Q: What surface does this minibinder cover on its target, the cell division cycle protein 20 homolog from Neoheterodontei?

Target: MAIFYQFAEHHQPVLSADGCNTFSRRARTEGYDSPGQRTGSYRRVPTSPECIMDMPGLRDDFYTNLLDWSSRNMIAVALHNSTYIWNADSKVCQRVQISVPGASPAFYISSLSWDPRGRSLAIATNDGHINVCDVEKMTNSNHSQLRERCPIGAMLWTDIGIISGNRKGVIAVEDLRANHIRKCLSGSSDREVCGLSLAVETSCLASGSDDGVVNIWDLRMMQRLRSIEAHSACVKALSWCPWRQGVLATGGGTSDGHIRLWYAHSGEKLGETYTRAQVCGLVWSDEYKELLSSTGSPEPDKNDLLLWSMKNCEFEPLGRLRQHLGRPLHIAISPDKTTIASAGADESLCLWNTFPKRCRRRLWNQWDKSVFNPTRYIR

Starting binder: MFFILEILPDGVIVFVFVETEEMTYEELLEYAERRKREVLERLEESRRYWEENGGKGDNRSFLE

Folding the sequences together gives this model.
Amino acid sequence: MAIFYQFAEHHQPVLSADGCNTFSRRARTEGYDSPGQRTGSYRRVPTSPECIMDMPGLRDDFYTNLLDWSSRNMIAVALHNSTYIWNADSKVCQRVQISVPGASPAFYISSLSWDPRGRSLAIATNDGHINVCDVEKMTNSNHSQLRERCPIGAMLWTDIGIISGNRKGVIAVEDLRANHIRKCLSGSSDREVCGLSLAVETSCLASGSDDGVVNIWDLRMMQRLRSIEAHSACVKALSWCPWRQGVLATGGGTSDGHIRLWYAHSGEKLGETYTRAQVCGLVWSDEYKELLSSTGSPEPDKNDLLLWSMKNCEFEPLGRLRQHLGRPLHIAISPDKTTIASAGADESLCLWNTFPKRCRRRLWNQWDKSVFNPTRYIR
Amino acid sequence: MFFILEILPDGVIVFVFVETEEMTYEELLEYAERRKREVLERLEESRRYWEENGGKGDNRSFLE
């Protein structure tokens, strides 16, 4: 009974709103009261997701980027030919329908990206179009720009505009405010662009190609700074280290399976580790000095997320987040940096409390709000 | 479309996606119950798989 009272577009969960691992000092999740995976560092790693969302029609395609988590705590995912937006605070889900000219069975959504303020979502398709949805108004626009008619598999919305990479190797920056001006990066290859990552403070863009090459671009000059032969397979996973300027992590596809660190401007390799499967995504935690990778394989036991300590810029394995039976093709981090979303080819999206806010031991911080505000515990 | 909220015995929250077109109330109930059962069975299969084939709680040896 009552199951249909839950089918409204806004769905209210019955769970406690206290998601900060509200254990007393004796119940804190950072490794001494939780049944998580054990490590040599006393840190506990989650053994199960806190939440699993059914994702019917999530495309099983490594060359797509179908998950993004906004600064307003909105999760966007592409299922079939529709985009769904889930508010992680209110638990309300909304559907964004884009216009599909003609009934092509080959049509698909190839990438998503939120604007930095989390108000608008860019939706790219395999026919080279970029649609922009204003999520507050639920209105769409398709910008009539001359573009290559091929999949846009990588997209990153930034303060300077929408950066896109397509199957023909074109990387473009589109400034939607300035009369929708589109500029292409000079020196692009003809190899499919699989991943993009921006170091905002330096305007340094990394792009990964399906031949294993990583290019480093200066967006102020719109020029390539360096080409790194990083992997022997497609590079989709790229992520700049948040605490070491100019350090880039790259992940290699199926025939490679490595994660590598680079000083991007020099091309110097700083280190590497072998994951035994295709690296689908990379996300750093500045607070924990850790790196999370997702790996995908036809072998189900390799479809997990791997957590690495990076305190000495060396890969020290901490544990595995195990749930997916299909490739965990997409990962994203919450705006508060505590929670990882993983969306997999098994049509599941998992939420992992991977980097919980720490209750500090008290020298000075015994007066933090958890002590004065007994609603938060340690508790 | 809509989500059905389920809570597993260990406290894991599951959102079951029910994508519908025009349906009668009876048809929607049957579809929603079937979809819920299918999703929960898949998730239990996954958890059982990892219990049997993913080793115990310490997986660092797989990375060495």

A: Binder strand 2 pairs with the target strand around Ile52, while the binder's helix reaches across to the target loops around Asp301 and Gln323. All structures and binding effects here are computed, not measured.

Q: What does p.Phe3Asp do in binder strand 1?

A: It is expected to reduce affinity. Phe3 lies against target Met53 and Cys93, whereas aspartate finds no lasting partner, probably leaving that hydrophobic patch less covered.

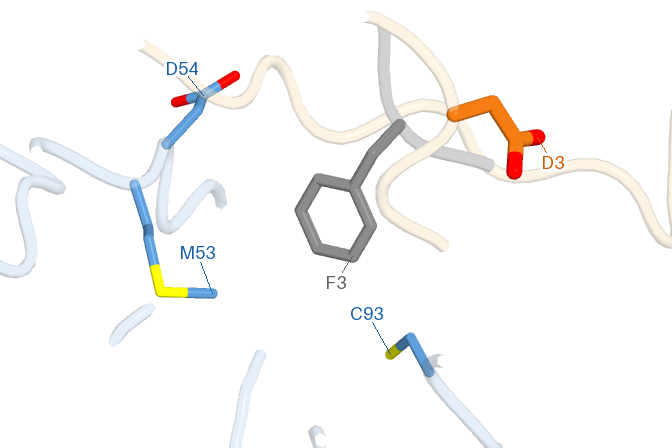
The p.Phe3Asp replacement near Met53 and Cys93, with the old side chain gray, the new orange and target residues blue. Throughout, dashed lines are the polar contacts of just the one model drawn; a bond that most other predictions lack is treated as absent in the text.

Q: And p.Val14Tyr/p.Leu43Phe, in strand 2 and the helix?

A: This variant is expected to reduce affinity sharply. Both original residues sit by target Ile52. In a different binding arrangement, Tyr14 meets the target's N-terminal segment and Phe43 its Pro298, Pro300 and Leu325. The rings may be too bulky for the original fit, but neither is tested alone.

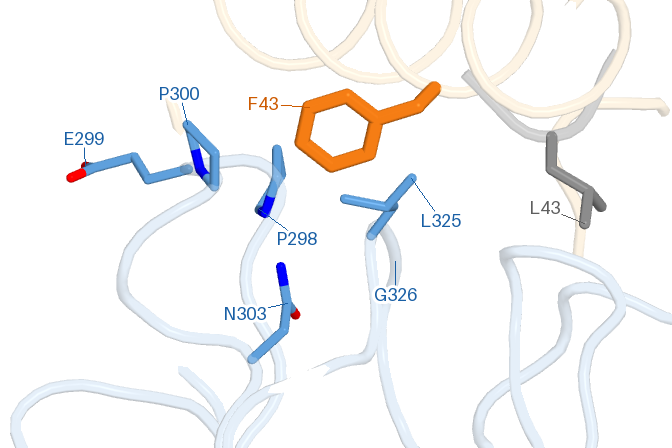
The p.Leu43Phe replacement near target Pro298, Pro300 and Leu325, with the old binder overlaid on the new pose.

Q: What about p.Arg60Tyr, in the binder's tail?

A: Predicted affinity is essentially unchanged. Arg60 has no regular partner, while tyrosine rests against target Pro317, Gly319 and Arg320 and adds backbone hydrogen bonds. Binder Trp50 loses target Asp304, perhaps offsetting the gain.

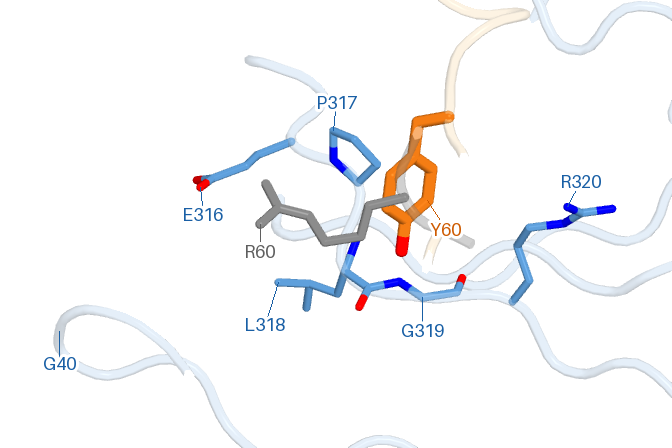
The p.Arg60Tyr replacement beside target Pro317 to Arg320.

Q: How does p.Trp50Tyr/p.Asn59Gln fare, in the helix and tail?

A: It is expected to leave affinity about level. Tyr50 gives up target Asp301 and Asp304 but keeps Arg322, Gln323 and the hydrogen bond to the His324 backbone. Gln59 settles against target Gly319 and Arg320, where Asn59 makes only glancing contact.

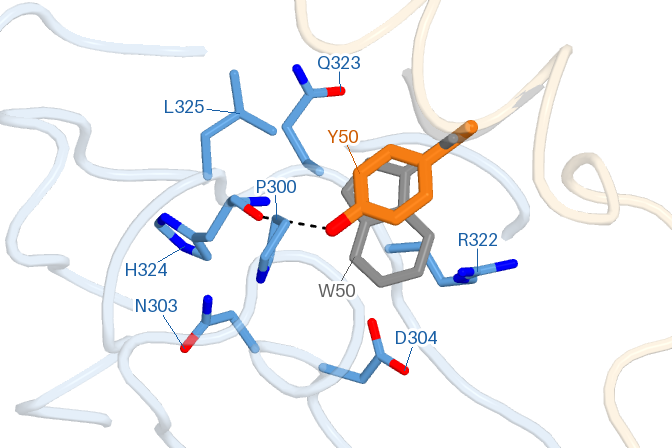
The p.Trp50Tyr replacement near target Arg322, Gln323 and His324.

Q: And p.Trp50Tyr alone?

A: Little change in affinity is expected. Tyrosine keeps and loses the same partners, suggesting that tryptophan's reach to the two target aspartates is dispensable.

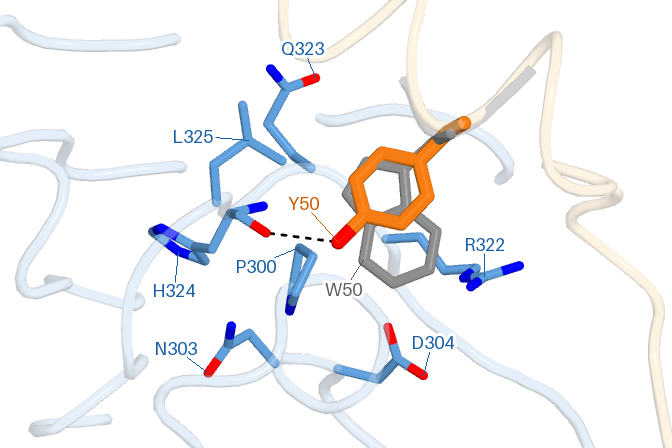
The lone p.Trp50Tyr replacement near target Asp304, Arg322 and His324.

Q: What follows from p.Arg35Glu in the helix?

A: The reversal is expected to reduce affinity greatly. Arg35 forms a salt bridge with target Asp54; glutamate forms none and is probably repelled. Binder Arg42 also loses its hydrogen bond to target Ser348.

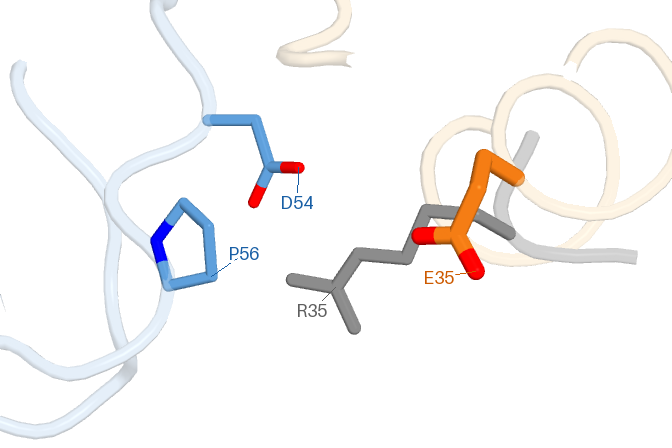
The p.Arg35Glu replacement near target Asp54 and Pro56.

Q: What about p.Arg35Asn/p.Arg47Tyr, both in the helix?

A: Together they are expected to reduce affinity. Neutral Asn35 loses the bridge to target Asp54, and Tyr47, replacing an unengaged arginine, only brushes target Ile52 and Gln323. The missing positive charge is a plausible cause, though this pair cannot establish that.

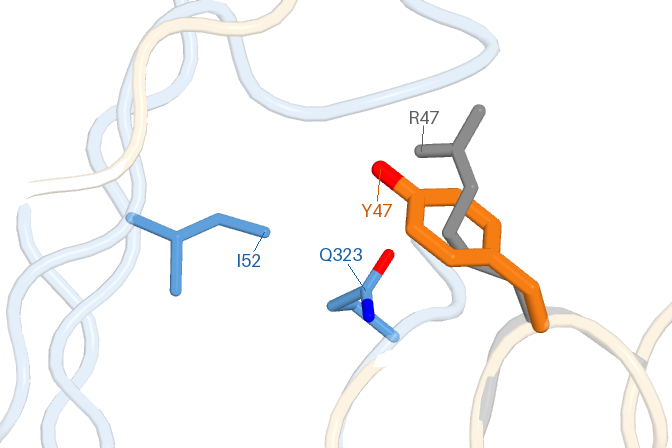
The p.Arg47Tyr replacement near target Ile52 and Gln323.

Q: And p.Phe15Trp/p.Trp50Phe, in strand 2 and the helix?

A: Modelled affinity holds roughly steady. Trp15 preserves the strand pairing and contact with target Met53 but loses Cys51 and Trp86. Phe50 lies along target Arg322 to Leu325 without the hydrogen bond to His324, so that bond appears optional.

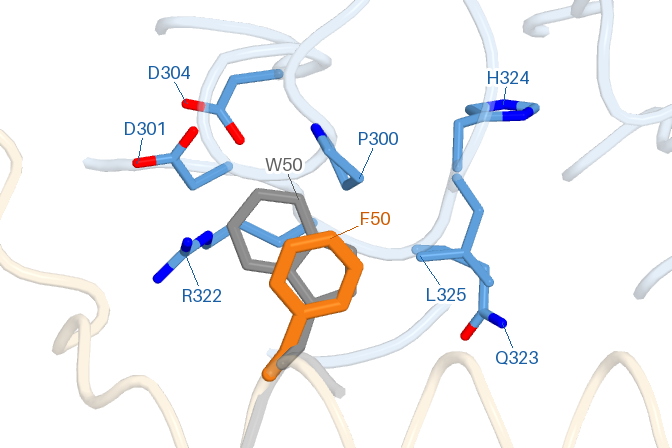
The p.Trp50Phe replacement beside target Arg322 to Leu325.

Q: What does p.Val14Ile/p.Asn59Thr do, in strand 2 and the tail?

A: It is expected to reduce affinity. Ile14 meets target Ile52 more fully than valine does, while position 59 trades faint contact with target Arg320 and Arg322 for faint contact with Arg276. These contacts do not explain the decline.

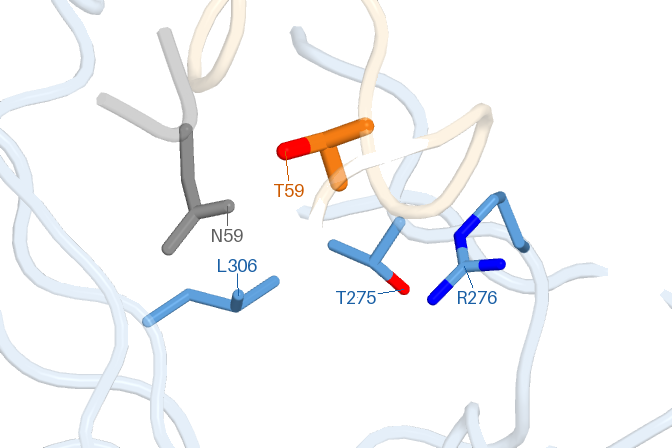
The p.Asn59Thr replacement near target Arg276 and Leu306, with the old binder overlaid on the new pose.

Q: How about p.Tyr49Ala in the helix?

A: This is expected to reduce affinity. Tyr49 covers target Pro300, Asp301 and Leu325 and hydrogen-bonds to the Asp301 backbone. Alanine, apparently too short, does neither, and the binder's strands also lose touch with target Cys93 and Trp86.

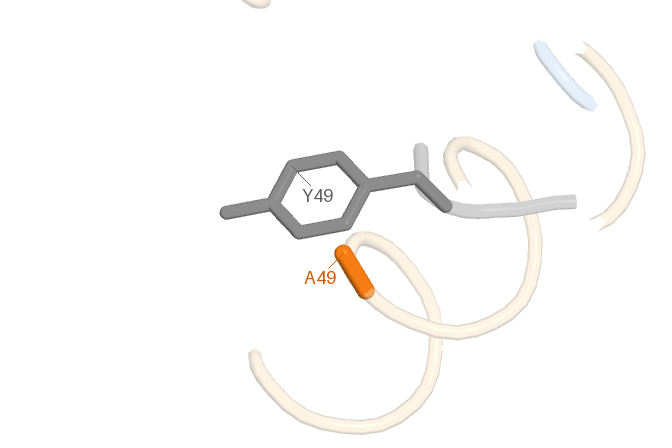
The p.Tyr49Ala replacement, with the old binder overlaid on the new pose and no target residue close enough to draw.

Q: And p.Phe15Leu in strand 2?

A: Leucine is expected to enhance affinity, and this variant becomes the working design. Like phenylalanine, it touches target Cys51, Met53 and Trp86 and pairs through its backbone with Ile52 and Asp54. The partners alone reveal no cause; the smaller, branched side chain may simply fit more comfortably.

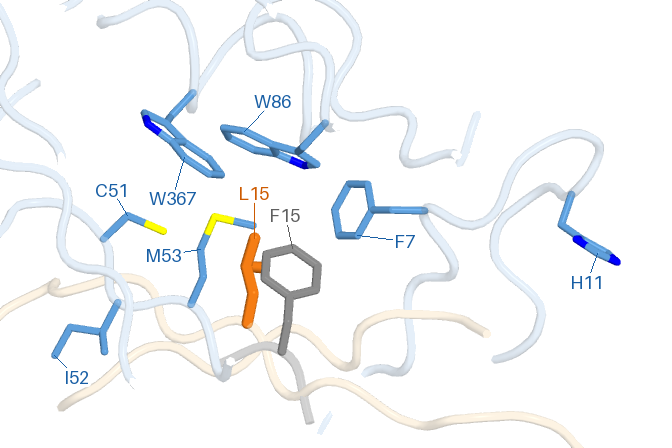
The p.Phe15Leu replacement among target Cys51, Met53 and Trp86.

Q: What does p.Asn53Leu in the helix do to that design?

A: No appreciable change in affinity is expected. Leucine reaches target Asp301, which asparagine does not, but a hydrocarbon probably gains little beside a charged residue.

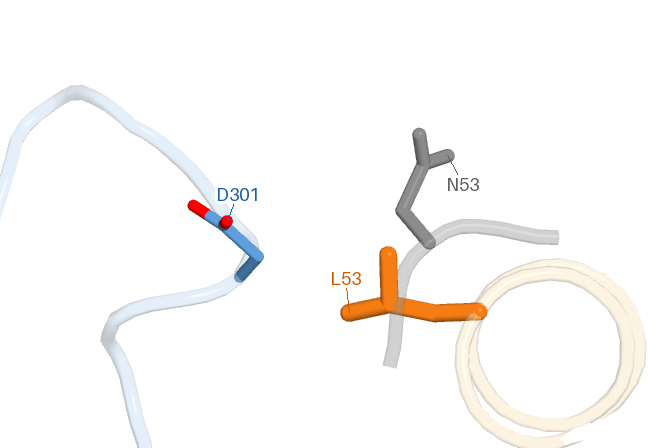
The p.Asn53Leu replacement beside target Asp301.

Q: And p.Gly55Gln, in the loop after the helix?

A: Predicted affinity stays much the same. In the working design, the Gly55 backbone hydrogen-bonds to target Arg322, which glutamine merely grazes. That bond seems to contribute little.

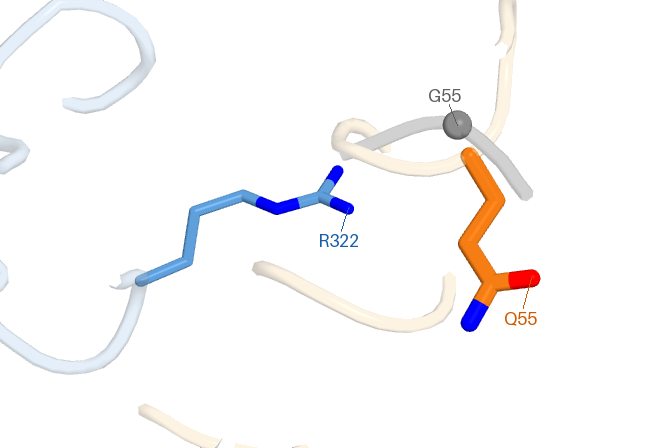
The p.Gly55Gln replacement beside target Arg322.

Q: What about p.Met1Lys/p.Val39Leu, in strand 1 and the helix?

A: The pair is expected to reduce affinity substantially. Met1 rests on target Tyr84 and Cys93, but charged lysine leaves them. Leu39 adds target Ile52 to valine's contact with Asp54, while binder Arg42 loses target Ser348. Lost hydrophobic contact, crowding or both could be responsible.

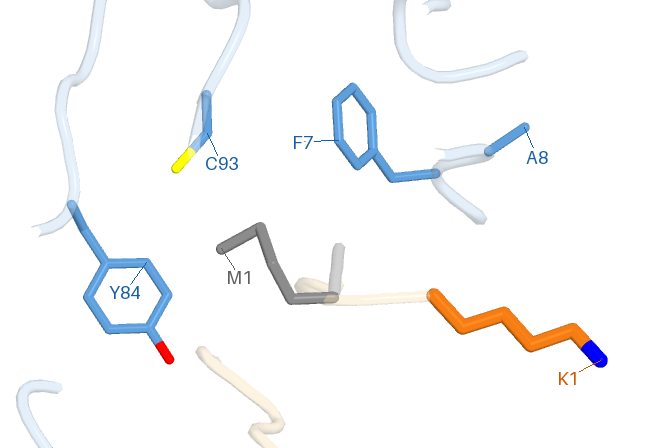
The p.Met1Lys replacement near target Tyr84 and Cys93.

Q: How does p.Phe3Asp/p.Phe62Ser fare, in strand 1 and the tail?

A: It is expected to enhance affinity and becomes the working design, retaining Leu15. Position 3 leaves target Met53 and Cys93 for the target's C-terminal region, forming a salt bridge with Arg376 and a backbone hydrogen bond with Asn373. Ser62 swaps phenylalanine's packing against target Arg320 for a backbone hydrogen bond. Since Asp3 alone is unfavorable in the starting design, any benefit from it probably depends on Leu15, Ser62 or both.

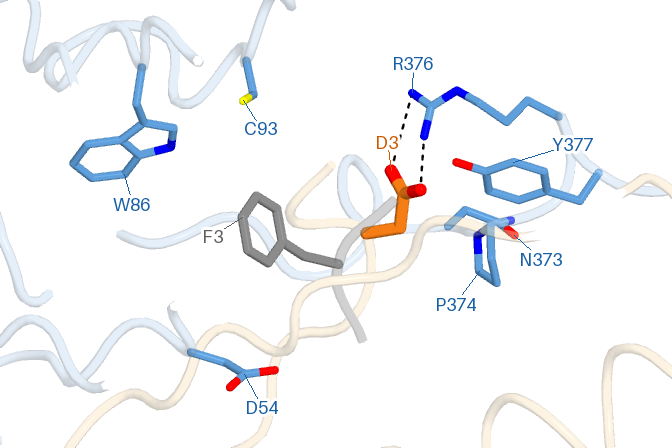
The p.Phe3Asp replacement near target Asn373, Pro374 and Arg376.

Q: And p.Leu8Met/p.Met23Phe, both in loops?

A: They are expected to reduce affinity steeply. Neither residue at position 8 engages the target. Met23 makes backbone hydrogen bonds with target Tyr377 and Arg379 that Phe23 lacks, and binder Met1 loses several partners. The ring may disturb the loop's placement, though its effect is not isolated.

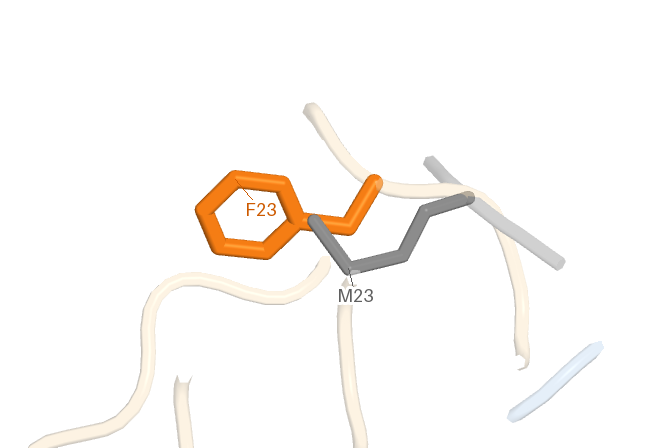
The p.Met23Phe replacement, with the old binder overlaid on the new pose and no target residue close enough to draw.

Q: Which design is best overall?

A: The one carrying p.Phe3Asp/p.Phe15Leu/p.Phe62Ser, which has a confidently modelled interface and is expected to enhance affinity greatly over the start.

Final binder: MFDILEILPDGVIVLVFVETEEMTYEELLEYAERRKREVLERLEESRRYWEENGGKGDNRSSLE

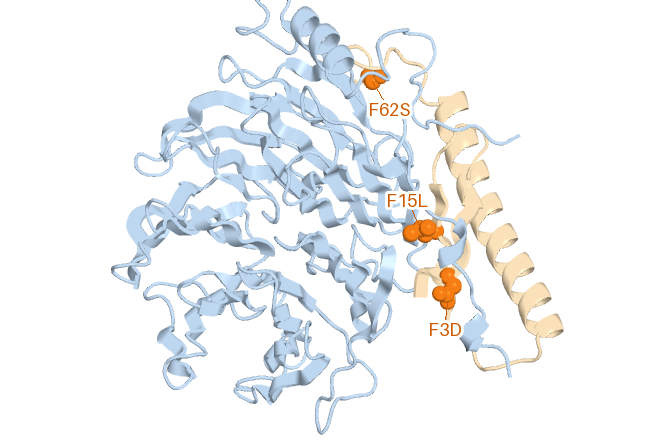
The final complex, with the target pale blue, the binder pale orange and the changed side chains as orange spheres.

Q: What does this target want from a binder?

A: The predictions favor strand pairing along target Glu50 to Asp54, with binder Leu15 against Cys51, Met53 and Trp86. They favor arginine at binder position 35, joining Arg42 at target Asp54, and tyrosine at 49 over target Pro300 and Leu325. Position 50 accepts all three aromatics tried. Asp3 suits target Arg376 in the company of Leu15 and Ser62.

Avoid a negative charge at 35 or alanine at 49. On evidence from paired replacements only, keep Met1 and Met23, and be wary of enlarging positions 14, 39 and 43 near target Ile52. Extra contacts at binder positions 53 and 60 bring no predicted gain.